# Substitutions at the interface between an antibody Fv and C7PEQ0

## The sequences and the site

The target was the protein with UniProt accession C7PEQ0, represented by this sequence: MHNKIYNSFIDRKAKGIKSFAVLIDPDKVNPADIADLAAKCTAAKVDYIFLGGSLVITNHLDECVQQFKTLCDIPVVLFPGSPSQVSRYADALLYLSVISGRNPELLIGQHVLSAPAVKKSGLEVISTGYVLIDGGAPTTVSYISNTTPIPSDKDDIAMCTAMAGEMLGMKVVFMDAGSGARKPITESMISRVASQVSAPIIVGGGIRDAEKAYLNCKAGADIIVVGNAIEKETSLIKEMADAVHAAAPVLK

The starting binder was an antibody Fv: VH: EVQLVQSGAEVKKPGASVKVSCKASGYTFTSYYIHWVRQAPGQGLEWIGYINPSGGSVNYRRKFQGRVTMTADTSTSTVYMELSSLRSEDTAVYYCARDWDQYGYFDYWGQGTLVTVSS VL: DVQVTQSPSSLSASVGDRVTITCRSSQSLLHSHRKTYLSWYLHKPGKAPQLLIYEVSNRFSGVPDRFSGSGSGTDFTLTISSLQPEDFATYYCQQQSNVPLTFGQGTKVEIK

In silico complex, binder last:
């Protein structure tokens, strides 16, 4: 099916239904724990599993994708940090351009090098404008990308960045404070961006509790992604998923 | 020259475990995944799962999760599949098969190991 | 799980006949890159299965050209253009576009 995952993003946004994604880093997850994690995500009705990270040293991505696809029915979406983060068993790939930065390698350079492999993979490719926001501390992504994050109080810069990305053809906007961020992205900034783009908005980084996940949804986020907090305590999966799903309006 | 040679037939009682071996030769053992496939009497082929001998990563079909364990010994180029809590419906010929390029094309197969579970 | 279903479950044919076996998947096996991972195996009693066709239509090394595969999406066909005595066997389709990997239930071809 062409564009199956992207269509699910826009269909849910049109209905006001908020989605919860669990981010799994193949380098950090213990393979022995994947079965339990898949079961918890299924029981919590997690909407997407995002696989990847800013720096993946051990190349276990493909095996990790296959395990999740074998163990549950949740869509698996690749969140790549490098061209080596491709698996044909995944449902889709977020093809990230770091539009918040001025590093030409992360804007388009790496894409030129990876495009043949991405095409060969047969994956649904989702053009994604990646907007890095200052999370209160240096992050792996800010170092690897060699970019300055947008300051956490510069809502208009984030808004204009997302607008430009959408006008240039990005189908999704991903606002990220980065793995290990001390502070999540403010609701004010999410609301400002959401007021000016129609593209689905993914928000992640520094989200540690269900209340923040809920408030981000109310501010205009369409998809909430959480990784670090869940790595530390998988019992949070149900709590956060419930909060995200509760933010949706009552629809038929 | 590529060969997968399996251990001999086994007869087990319900509730027991069985461990089938698959010794590889004629190629670089750690470069190819090994899958296990079984065929019960009068039935078709059923995929069980695989092991990556480089590092020991496994993927088990959901129905076997919790009952199957696959391991690899790189010093002997041998893969093992252990199936526990045996039931009569586990009676089958068990095959190991080489995955040619991580795409699930099984180009070389072992000769098969009959496991009989009788009460 | 993606199911693959073969038809017929058995057939009898004479040497020289054209034989067609179909395989239908419960969902499309087509990816956005247009790759389809469907294989056909031949299996004789007491022997290991043998790979015949990979990626829908590619003959594996050493497979006679009387074997051909075709199809797309959900519907696939193995054709034996002129049946030979050694073609008496059970034939299986297998999908590997998705995990878990799944096989059809088999088609027994008997020569009379």

Neither this binder nor any variant was made or assayed, so all structures and outcomes are predictions. Heavy- and light-chain residues carry the prefixes H: and L:, target residues have no prefix, and numbering runs sequentially along each chain.

The site centred on a target helix bearing Glu63, Gln66, Gln67, Lys69, Thr70 and Leu71. The heavy chain lay along it, with H:Tyr33, H:Asn52 and H:Ser57 hydrogen-bonded to Glu63 and H:Arg62 forming a salt bridge with Asp73 just beyond its end. The light chain also met this helix and extended to the loop residues Arg88 and Tyr89, and to Lys120 in another helix. Each trial made one substitution in the template, the best design up to that point.

## The CDR3 loops

Trial 1, L:Asn98Phe in CDR-L3, ranked worse than the starting design and was set aside. The asparagine had only grazed Tyr89. The phenylalanine could not be placed reliably, so the structure offered no explanation.

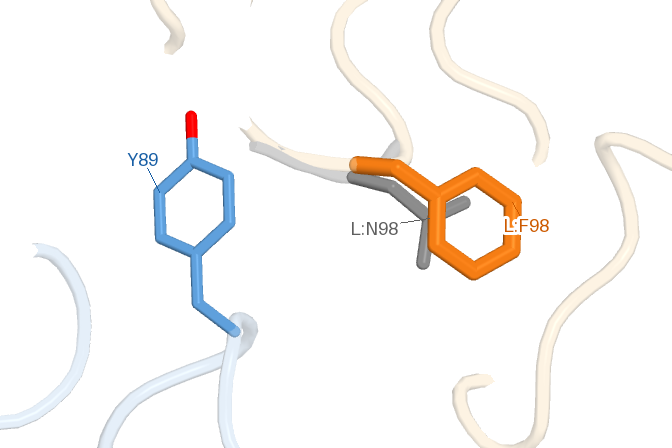
L:Asn98Phe near Tyr89, with the old side chain in gray, the new one in orange and the target in blue. Dashes in these pictures mark polar contacts in a single prediction; the text counts only contacts that most of the models share.

In trial 2, H:Gln102Lys in CDR-H3 outperformed the starting design in silico and became the template. The glutamine had made marginal contact with Asp62, Arg88 and Tyr89, while the lysine had no persistent partner. Attraction between its positive charge and Asp62 may have helped, but the contacts in this model did not establish that.

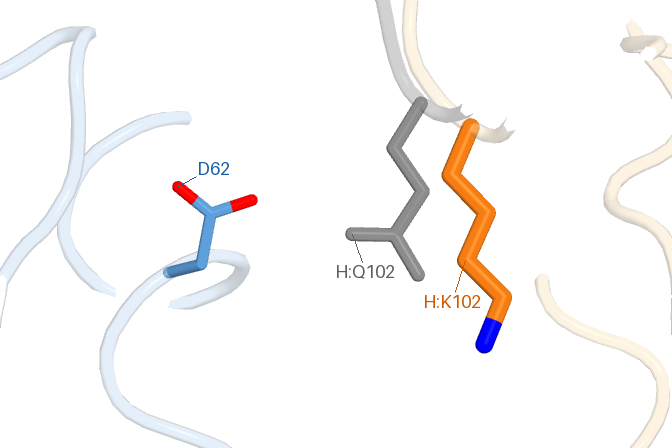
H:Gln102Lys with the target's Asp62.

L:Val99Trp, in trial 3, was less likely to bind by the model, and valine was retained. This CDR-L3 valine had rested against Gln66, Lys69 and Tyr89. Tryptophan kept those neighbours, reached Thr70, and hydrogen-bonded to both Thr70 and the Gln66 backbone. The heavy chain gained some contacts, including a salt bridge from H:Asp101 to Arg88, but lost the bridge from H:Arg62 to Asp73, the H:Val58 backbone bond to Gln67 and the packing of H:Asn59 on Thr70. The bulky indole may have been accommodated at the expense of the heavy chain's fit.

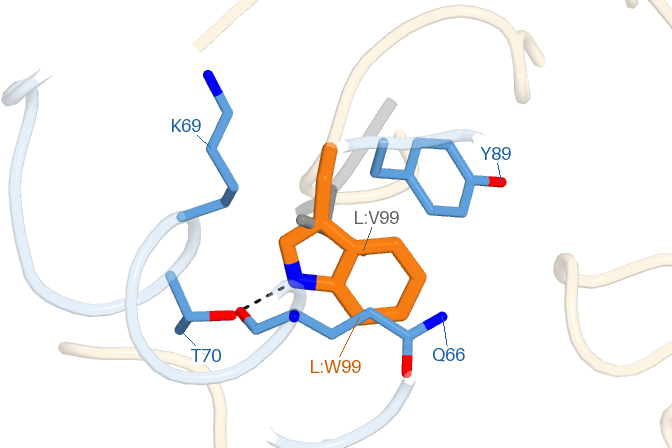
L:Val99Trp among the target's Gln66, Lys69, Thr70 and Tyr89.

## The CDR1 tyrosines

Trial 4 introduced L:Tyr37Trp in CDR-L1, which underperformed the template in silico and was not kept. Either ring lay against Arg88, so the larger one found no new partner. Hydrogen bonds from the L:Gln96 backbone to Arg88 and from H:Tyr50 to Gln66 disappeared, and new heavy-chain contacts with Glu63 and Gln66 apparently did not compensate.

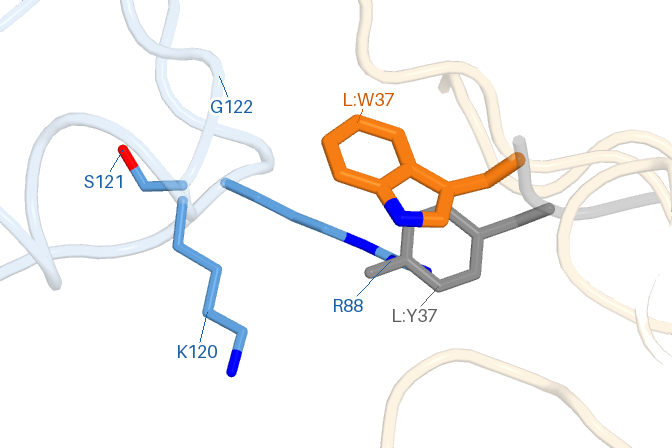
L:Tyr37Trp with the target's Arg88, Lys120, Ser121 and Gly122.

With H:Tyr33Asn in CDR-H1, trial 5 ranked far worse, leaving the template unchanged. The tyrosine had both packed against Glu63 and hydrogen-bonded to it. No dependable pose emerged for the variant, but asparagine is much shorter and lacks a ring, so it probably could not fill both roles.

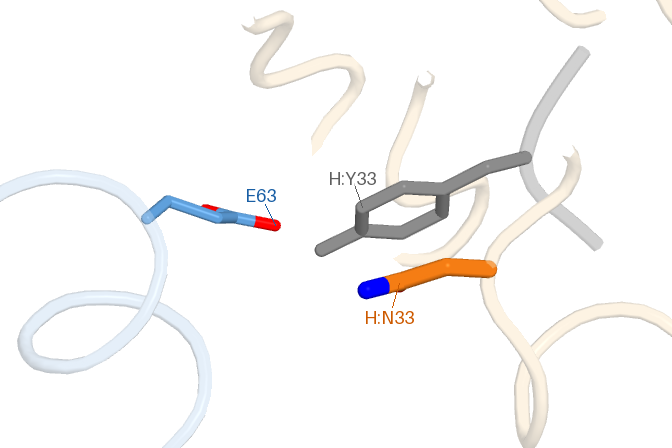
H:Tyr33Asn beside the target's Glu63.

## CDR-L3 against the helix

Trial 6 tested L:Val99Leu, which ranked better and was carried forward alongside H:Gln102Lys. Leucine touched Gln66, Lys69 and Tyr89, just as valine had. Elsewhere, H:Trp47 settled against Thr70, H:Tyr103 met Tyr89 and H:Lys102 formed a salt bridge with Asp62, although H:Tyr50 no longer packed on Gln66. Together with the tryptophan result, this suggested room for a modestly larger aliphatic group, which suits the Tyr89 ring and the hydrocarbon stems of Gln66 and Lys69.

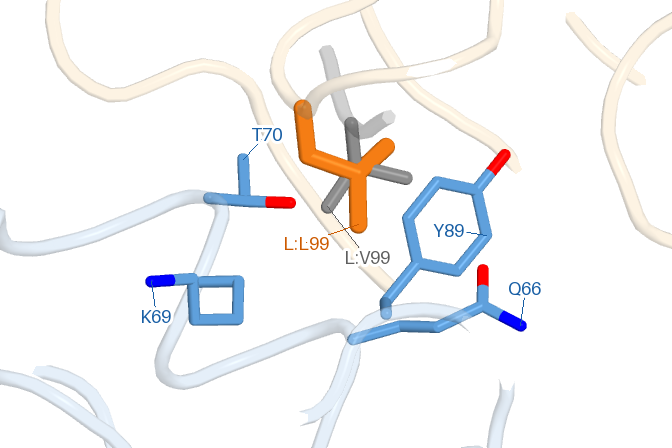
L:Val99Leu among the target's Gln66, Lys69, Thr70 and Tyr89.

## The tip of CDR-L1

L:His33Leu ranked about level with the template in trial 7 and was not adopted. In the template the histidine lay against Gly122, whereas leucine lay against Lys120. L:Ser32 gained a hydrogen bond to the Lys120 backbone, but the Asp62 salt bridge and the H:Tyr103 backbone bond to Arg88 were lost. The gains and losses may have cancelled.

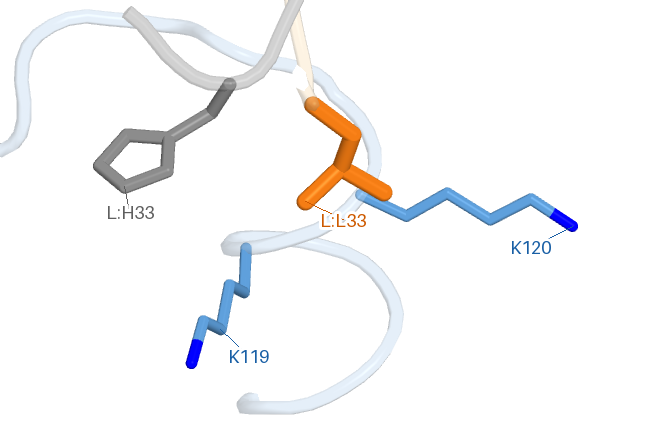
L:His33Leu near the target's Lys119 and Lys120, with the old binder superimposed on the new pose.

In trial 8, L:Arg34Tyr left the ranking essentially unchanged, and arginine stayed. Neither side chain engaged the target consistently, which may explain why exchanging a charge for a ring mattered so little here.

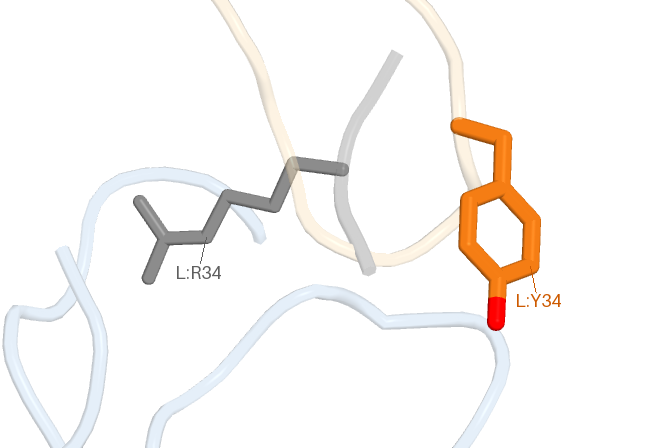
L:Arg34Tyr, with the old binder superimposed on the new pose and no target residue near enough to draw.

## Around Arg88 and Tyr89

Trial 9, L:Ser97Asn in CDR-L3, probably ranked worse, and serine was kept. Both residues merely brushed Tyr89. The Asp62 salt bridge was lost while L:Ser28 and L:Leu30 gained contact with Met1, but that bridge had also vanished in the two neutral trials, so the contacts gave no clear cause.

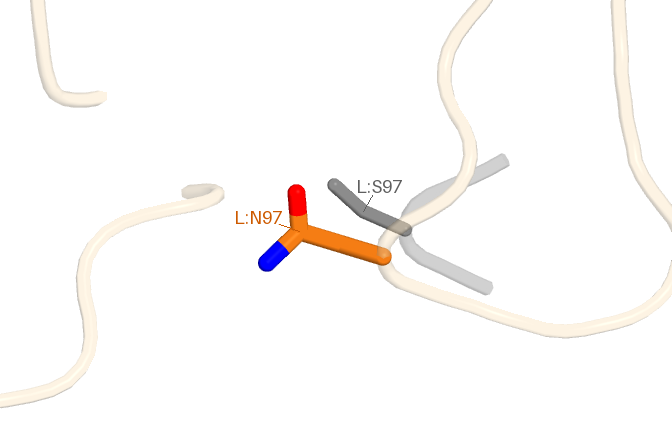
L:Ser97Asn, with no target residue near enough to draw.

Trial 10, L:Ser97Asp, ranked slightly better and supplied the next template. Where serine had skimmed Tyr89, aspartate also lightly touched Arg88, without forming a salt bridge. L:Arg34 gained a hydrogen bond to the Ser121 backbone but came close to the similarly charged Arg88, and the Asp62 bridge was lost. Since the similarly sized, neutral asparagine had not helped, the small benefit may have come from placing a negative charge in this positive neighbourhood.

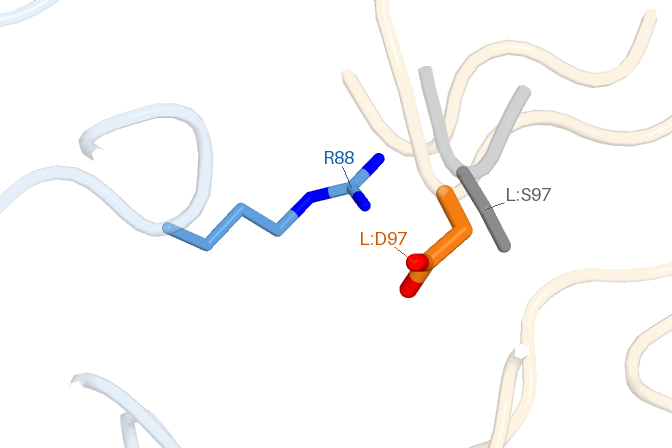
L:Ser97Asp with the target's Arg88.

In trial 11, H:Tyr103Asn in CDR-H3 was more likely to bind, by the model, and joined the template. Tyrosine had hydrogen-bonded to Arg88 through its backbone, while asparagine did so through its side chain. H:Tyr50 regained its packing on Gln66, and the L:Gln96 backbone lost a bond to Tyr89. An amide oxygen is a good acceptor for arginine, and the compact side chain plausibly fitted this spot better than a ring.

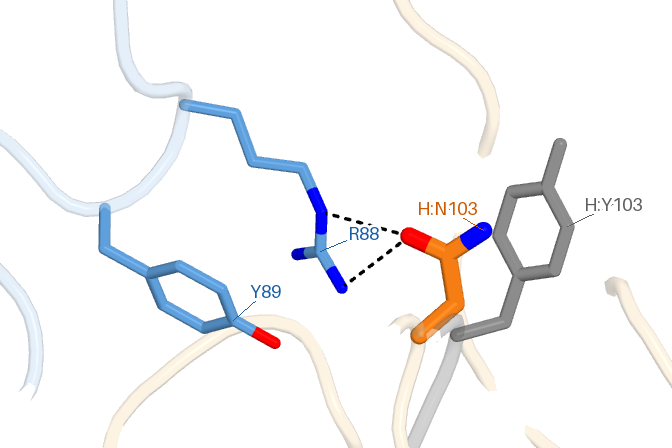
H:Tyr103Asn with the target's Arg88 and Tyr89.

L:Asp97Met underperformed this template in silico in trial 12 and was dropped. Like aspartate, methionine stayed at the fringe of Arg88 and Tyr89, so the charge was surrendered with no firm packing in return. L:His31 gained contact with Arg88, but H:Arg62 lost its packing on Leu71 and Cys72, as did L:His33 on Lys119.

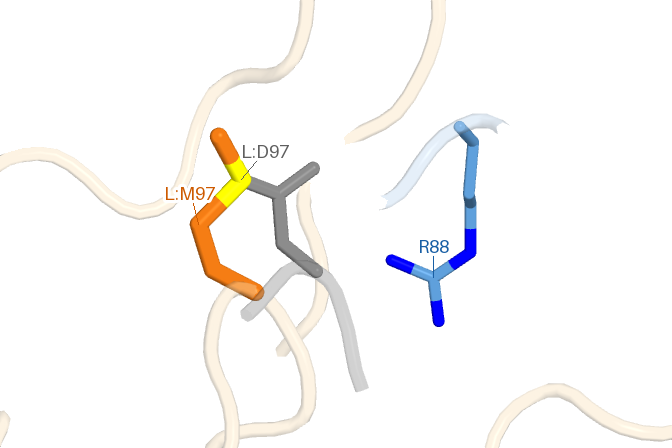
L:Asp97Met with the target's Arg88.

Trial 13 made L:Asp97Trp, which ranked worse, so aspartate remained. Even the large indole made only glancing contact with Arg88 and Tyr89. Elsewhere, H:Val58 lost its backbone bond to Gln67, and L:Asp1 approached the similarly charged Asp73. Across the residues tried at this position, negative charge appeared more useful than hydrophobic bulk.

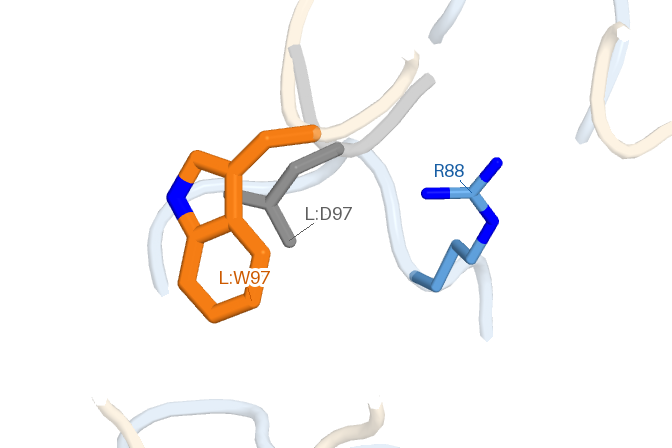
L:Asp97Trp with the target's Arg88.

By the model, L:Gln96Trp in CDR-L3, trial 14, was far less likely to bind, and it was not retained. The backbone at this position still hydrogen-bonded to Arg88 and now also to Tyr89. Along the helix, however, H:Ser57 lost its bond to Glu63, H:Val58 its bond to Gln67 and H:Trp47 its contact with Thr70. Although H:Asn52 and H:Asn59 gained contacts, the added bulk may have shifted the heavy chain into a poorer position.

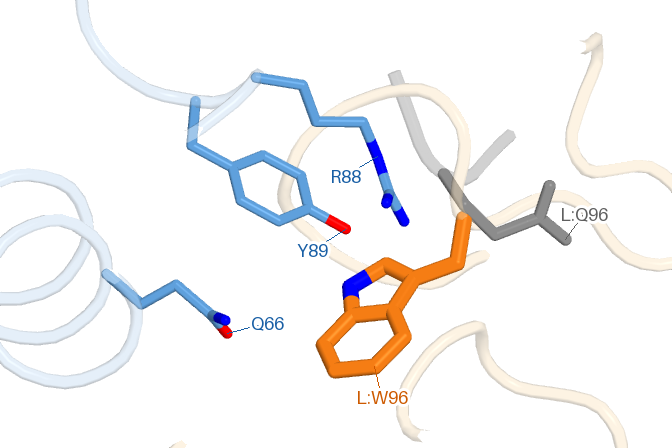
L:Gln96Trp with the target's Gln66, Arg88 and Tyr89.

## The interface as a whole

The best design was the template from trial 11, carrying H:Gln102Lys/H:Tyr103Asn/L:Ser97Asp/L:Val99Leu. It ranked far better than the start, and its interface was predicted with confidence.

Its sequence was: VH: EVQLVQSGAEVKKPGASVKVSCKASGYTFTSYYIHWVRQAPGQGLEWIGYINPSGGSVNYRRKFQGRVTMTADTSTSTVYMELSSLRSEDTAVYYCARDWDKNGYFDYWGQGTLVTVSS VL: DVQVTQSPSSLSASVGDRVTITCRSSQSLLHSHRKTYLSWYLHKPGKAPQLLIYEVSNRFSGVPDRFSGSGSGTDFTLTISSLQPEDFATYYCQQQDNLPLTFGQGTKVEIK

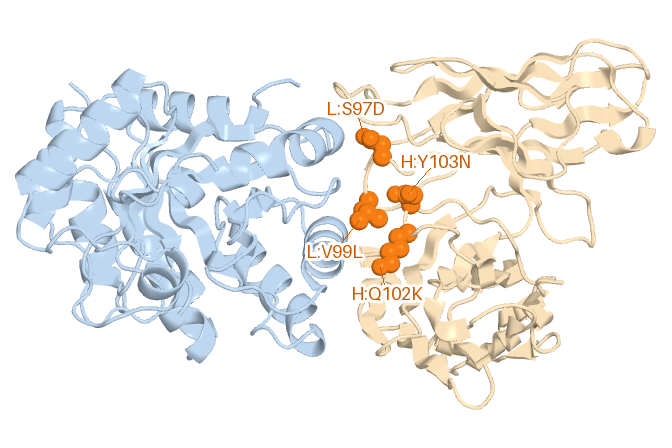
The final complex, with the target in pale blue, the binder in pale orange and the side chains that differ from the start as orange spheres.

The predictions favored a binder that held the target helix through a polar heavy-chain network: H:Tyr33, H:Asn52 and H:Ser57 at Glu63, H:Tyr50 at Gln66, the H:Val58 backbone at Gln67, H:Asn59 at Thr70 and H:Arg62 at Asp73. Of these, only H:Tyr33 was varied, and tyrosine was strongly preferred to asparagine. Between Gln66 and Tyr89, the medium-sized aliphatic side chain of L:Leu99 did best.

Around Arg88, the model favored a small hydrogen-bond acceptor in H:Asn103, the existing L:Tyr37 and L:Gln96 and, mildly, the negative charge of L:Asp97. It also preferred H:Lys102, though without a lasting contact to explain why, and tolerated the replacements tried for L:His33 and L:Arg34. The main thing to avoid was excess bulk in the light chain: tryptophan at positions 37, 96, 97 or 99 and phenylalanine at 98 all lowered predicted binding, even where the larger residue added contacts of its own.